Mutating a nanobody against a Methylophaga sigma factor

The target is a sigma factor from Methylophaga, or possibly one domain of it. Sigma factors direct bacterial RNA polymerase to promoters.

Target sequence: MAVQSLESLYTEHQDWLQGWIRSRLNHVEHAQDLTQETFIKILMKGREHELSSPRAYLSSIARGLLVDFFVVAQ

Starting nanobody: QVQLVESGGGLVQAGGSLRLSCAASGFSISTYIMAWYRQAPGKEREWVAAIRASGSTAKYADSVKGRFTISRDNAKNTVYLQMNSLKPEDTAVYYCYVLSRYGYWGQGTQVTVSA

Structure prediction before any mutation:
């Protein structure tokens, strides 16, 4: 029922997403950076109100960023 | 208490440049994503640019890529939008936005690009 706003998406899921990323990186500062980059990608798309599965969507974006992060770390 | 104040708008001829500033008060921008949006008359507000707290990643709408640059100066608690090669279609009210729990918008600054 409720329309998903960017602010509500951030408020409800930001801590969860950071923890999800940190469990894969084990580095607080990089996890914070990638969390922010995830939300910037949502700003770019402007489709947050259309999300039926917010955490699946967020983790999907974050997974791509993690792949890019590990490639650069080589 | 929280306030974002845009400045630097004005009238400029096509091909010209403007630099917008967004001064924040009542909070520190240092840990927040900051963004610029714009709204032309009769159109919906559209995203223009965003920058990560660290300043290392900036993203742009396709329509402004290569012409606009977002930057931040956390020490001055200010975000900037350098707008080059301006076109009449860039005419709009430009708004500063902080992504936070409540989200805050500035009052807007008018940019008008004449042919």
């Amino acid at each position: 029922m409720a329309v998903q706003s960017l602010e509500s998406l951030y408020t409800e899921h930001q801590d969860w997403l950071q923890g999800w990323i940190r469990s894969r990186l084990n580095h607080v500062e990089h996890a914070q950076d990638l969390t922010q980059e995830t939300f910037i990608k949502i700003l770019m798309k402007g489709r947050e109100h259309e999300l039926s599965s917010p955490r699946a969507y967020l983790s999907s974006i974050a997974r791509g960023l993690l792949v890019d992060f590990f490639v650069v770390a080589q | 208490q929280v306030q974002l104040v845009e400045s630097g708008g004005g009238l400029v001829q096509a091909g010209g440049s403007l630099r917008l500033s967004c001064a924040a008060s009542g909070f520190s921008i240092s840990t927040y994503i900051m963004a610029w949006y714009r709204q032309a008359p009769g159109k919906e507000r559209e995203w223009v640019a965003a920058i990560r707290a660290s300043g290392s990643t900036a993203k742009y709408a396709d329509s402004v890529k290569g012409r606009f640059t977002i930057s931040r100066d956390n020490a001055k608690n200010t975000v900037y939008l350098q707008m080059n090669s301006l076109k009449p279609e860039d005419t709009a009210v430009y708004y500063c936005y902080v992504l936070s729990r409540y989200g805050y918008w500035g009052q807007g600054t008018q940019v008008t690009v004449s042919a």

The site is largely helical, combining the target's nonpolar L6, F39, I40, L43 and M44 with polar Y10, T11, Q32 and Q36, acidic E7, D33 and E37, and a loop residue, R47. All structures and binding changes here are computed, not measured. Each step mutates the working design, the best nanobody so far, and is compared with it. Nanobody numbering is sequential along the chain.

What happens with I33R in CDR1 and R52K in CDR2?

Prediction: The pair is predicted to impair binding. I33 lies against target Q36 and I40, and R52 forms a salt bridge with target E37. The variant has no reliable pose, so neither mutation can be singled out.

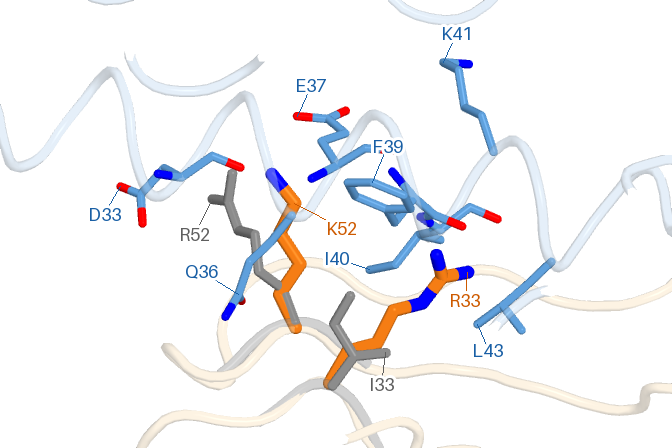
I33R and R52K overlaid on the earlier pose near target D33, Q36, E37 and I40, with old side chains gray, new ones orange and target residues blue. Here and below, any dashes link polar atoms that lie close in one sampled model; the text follows the consensus of the predictions, so the two can differ.

How do I51L and R52K fare in CDR2?

Prediction: They are predicted to improve binding, and both enter the working design. Residue 51 only grazes target I40 either way. K52 gives up arginine's hydrogen bond to the target D33 backbone but forms salt bridges with both D33 and E37, and nanobody S54 gains a hydrogen bond to D33. Fuller use of this acidic patch may explain the gain.

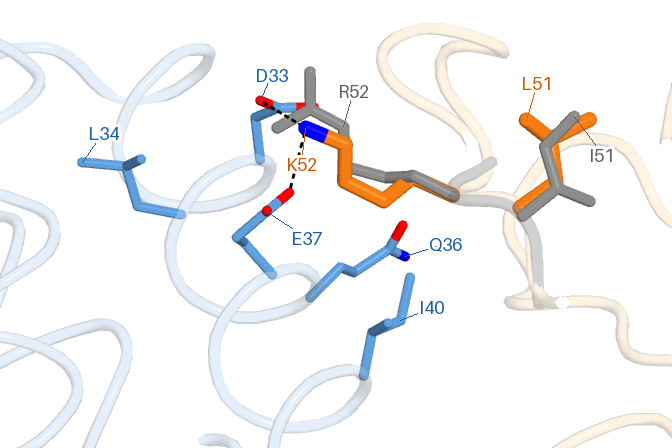
I51L and R52K beside target D33, E37 and I40.

What follows from Y97H and S100L in CDR3?

Prediction: Binding is expected to diminish. Y97 hydrogen-bonds to target E7, which the shorter histidine scarcely reaches. Residue 100 stays at the fringe near target Y10, so the lost bond is the likelier cause.

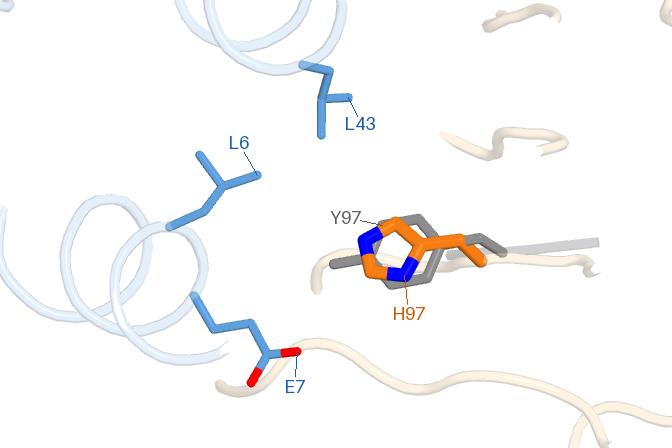
Y97H near target L6, E7 and L43.

What about S54T and T57K in CDR2?

Prediction: These are predicted to impair binding. T54 loses serine's hydrogen bond to target D33, while K57 finds no lasting partner, though T57 brushes target E37. Nanobody T31 also loses its backbone hydrogen bond to target Q36, and K59 its packing against target M44.

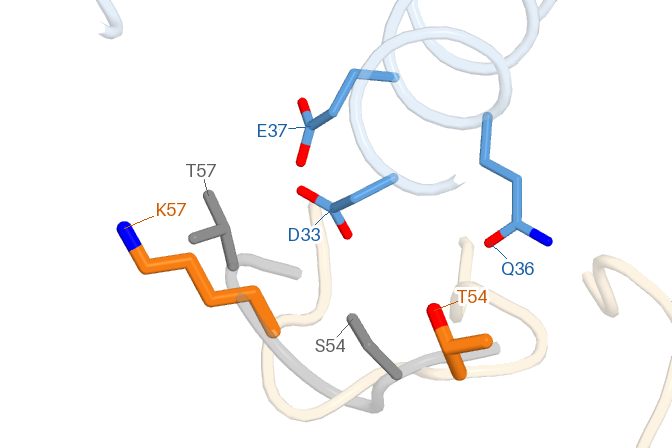
S54T and T57K near target D33, Q36 and E37.

How does the design respond to I33Y and to S56R in CDR2?

Prediction: Modelled binding diminishes sharply, with no dependable pose. S56 only skims target D33, whereas I33 rests on target Q36 and I40, where an aromatic ring may not fit.

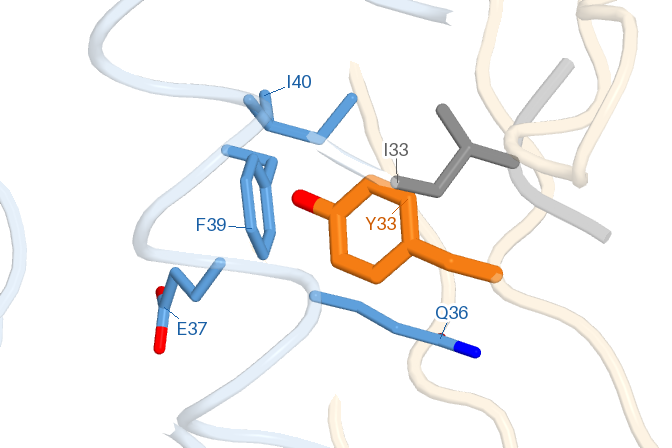
I33Y near target Q36, F39 and I40.

What does A35W do in CDR1?

Prediction: Alone, it is predicted to impair binding greatly. Alanine just touches target L43, and tryptophan yields no trustworthy pose. There is probably too little room for its large ring.

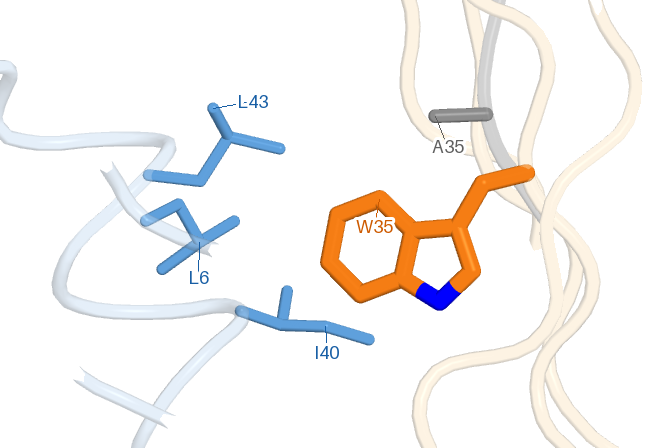
A35W near target L6, I40 and L43.

What is the effect of K52R?

Prediction: The reversal is predicted to diminish binding. Arginine regains the hydrogen bond to the target D33 backbone and keeps the E37 salt bridge, but loses the one to D33. This isolated change favors lysine, apparently because it pairs with both acids.

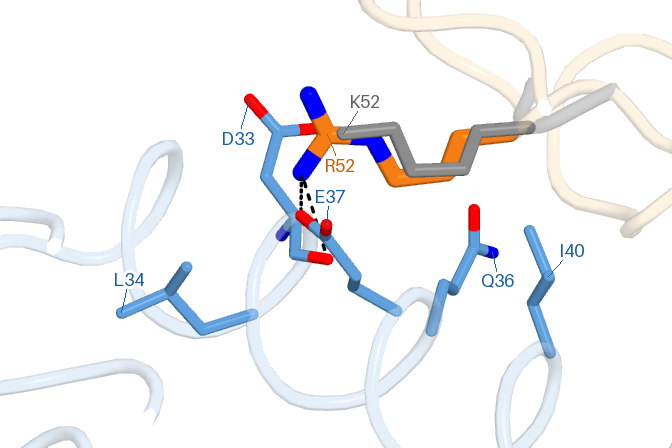
K52R beside target D33, Q36, E37 and I40.

How do L51I and Y97H compare with the working design?

Prediction: They are expected to impair binding. Residue 51 stays marginal to target I40, while H97 again loses the hydrogen bond to target E7. Both histidine variants share this loss, which suggests that it matters, although neither isolates it.

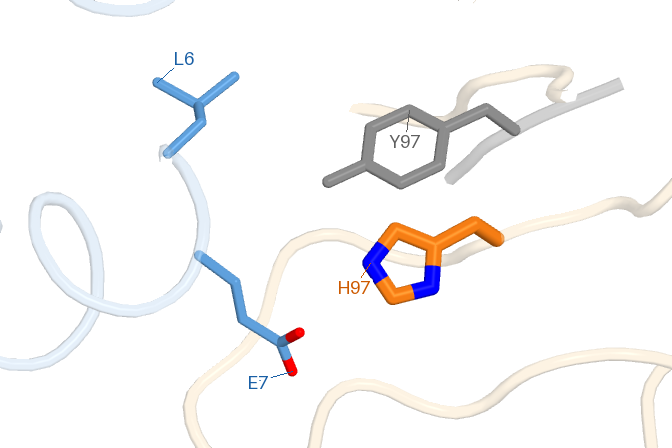
Y97H beside target L6 and E7.

What comes of I33T with S100N?

Prediction: A large drop in binding is predicted, and the pose is unresolved. S100 has only glancing contact with target E7 and Y10. Threonine, smaller and more polar than isoleucine, may cover target I40 poorly.

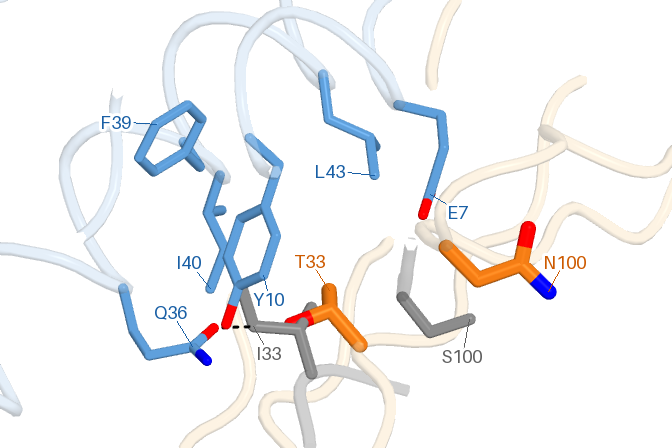
I33T and S100N near target E7, Y10, Q36 and I40.

What if I33R joins Y102K and G103H in CDR3?

Prediction: The combination is predicted to impair binding severely, leaving no credible pose. Y102 and G103 hardly touch target E7. Placing a charge at 33 against nonpolar target I40 could be costly, but the effects cannot be separated.

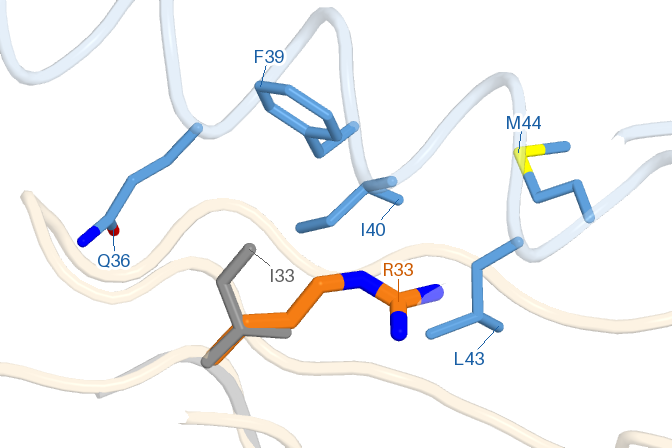
I33R overlaid on the earlier pose near target Q36, I40 and L43.

How do I33F, S56P and L99G fare?

Prediction: Computed binding diminishes greatly, and the pose is uncertain. L99 in CDR3 nestles against target L6, E7 and Y10, and glycine has no side chain to do so. A ring at 33 or a backbone-restricting proline at 56 could also contribute.

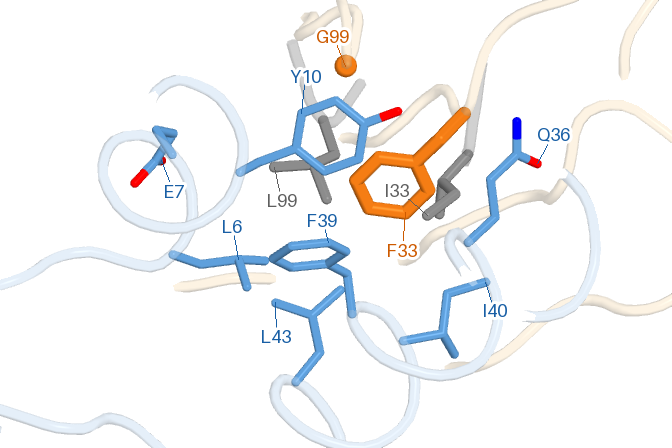
I33F and L99G near target L6, Y10, Q36 and I40.

What happens with K52S and L99Y?

Prediction: These are predicted to impair binding substantially, without a reliable pose. Serine cannot supply lysine's salt bridges to target D33 and E37, and tyrosine may be too large for leucine's place against target L6 and Y10.

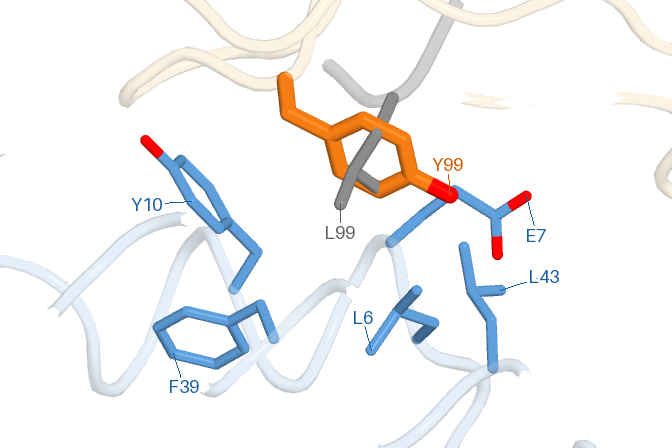
L99Y near target L6, E7, Y10 and F39.

What do I33V, S54G and G103Y bring?

Prediction: Binding is expected to diminish, and no pose is dependable. Valine offers less surface to target I40, and glycine lacks the hydroxyl that bonds to target D33. Where Y103 would sit relative to target E7 is unknown.

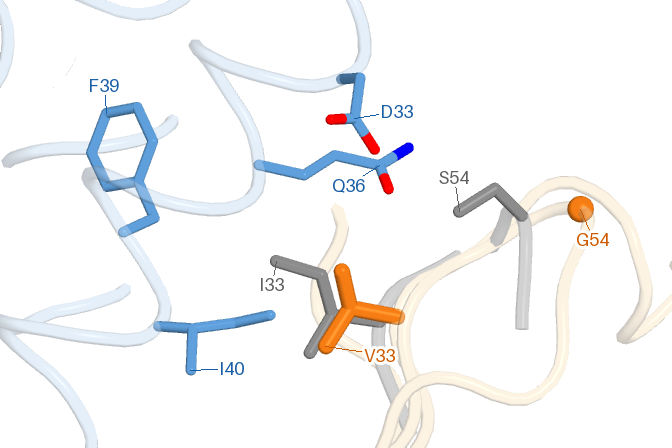
I33V and S54G near target D33, Q36 and I40.

What does G103I do?

Prediction: It is predicted to boost binding greatly and joins the working design. Isoleucine packs against target E7, which glycine barely reaches, and the nanobody's framework residues Y37 and W105 now contact target R47. The added side chain seems to help seat this edge of the interface.

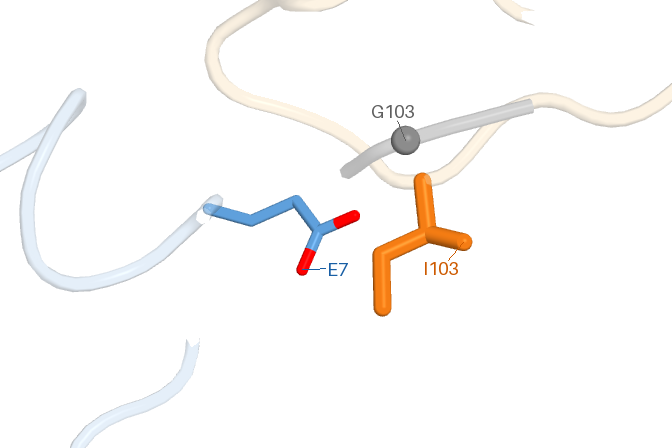
G103I beside target E7.

What follows from A50P in CDR2 with R101P and I103D in CDR3?

Prediction: Together they are predicted to improve binding, and all are carried forward. P50 extends alanine's packing on target I40 to L43, while P101 gives up arginine's salt bridge to target D15. D103 still lies against target E7, despite their like charges, and forms a salt bridge with target R47.

In the framework, Y37 gains contact with target L43 and a hydrogen bond to R47, and W47 bonds to the target M44 backbone, though K59 in CDR2 leaves target I40. The gains presumably outweigh the losses, but no single mutation can take the credit.

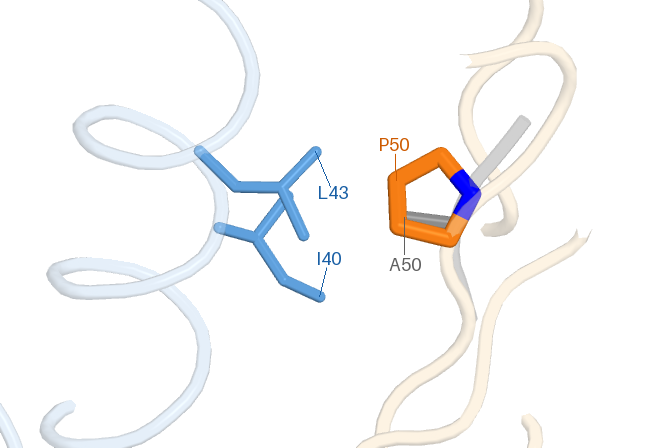
A50P beside target I40 and L43.

How does the design respond to P50Y, S54V and S100V?

Prediction: A steep fall in binding is predicted, and the pose shifts. Y50 leaves target L43 and hydrogen-bonds to target E37. V54 trades its hydrogen bond to target D33 for packing, and V100 settles against target Y10. Despite new contacts, nanobody Y37 and W47 lose their hydrogen bonds to target R47 and M44, perhaps because the bulky tyrosine displaces the nanobody.

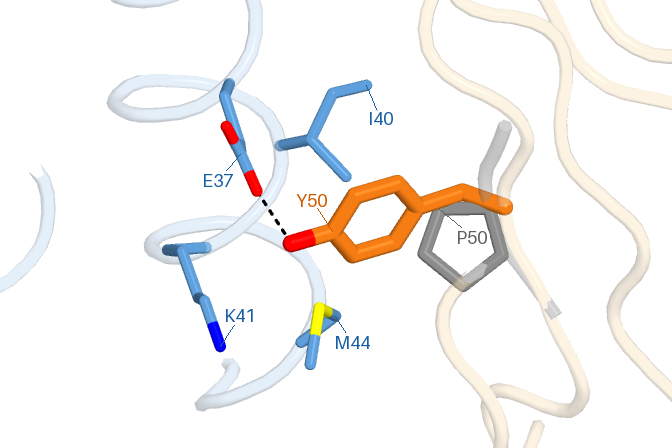
P50Y near target E37, I40 and M44, with the old nanobody overlaid on the new pose.

The best design overall carries A50P, I51L, R52K, R101P and G103D. Its interface is modelled with confidence, and it is predicted to bind far better than the start.

Final nanobody: QVQLVESGGGLVQAGGSLRLSCAASGFSISTYIMAWYRQAPGKEREWVAPLKASGSTAKYADSVKGRFTISRDNAKNTVYLQMNSLKPEDTAVYYCYVLSPYDYWGQGTQVTVSA

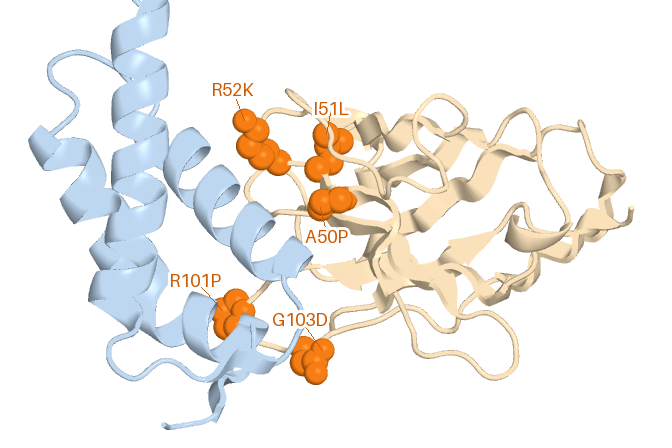
The final complex, with the target pale blue, the nanobody pale orange and side chains differing from the start as orange spheres.

The predictions favor compact nonpolar side chains over the target's hydrophobic surface: I33 and P50 on I40, and L99 on L6 and Y10. Target D33 and E37 suit lysine at 52, supported by serine at 54, while target Q36 bonds to the backbones of nanobody T31 and A53. Target E7 appears to want tyrosine at 97. At 103, isoleucine beats glycine, and aspartate, in combination, reaches target R47. Framework Y37, W47 and W105 complete the cover of target L43, M44 and R47.

The predictions argue against tryptophan at 35 and arginine at 52. Less certainly, since other mutations accompany them, they disfavor replacing I33, S54, Y97 or L99, or putting a bulky ring at 50.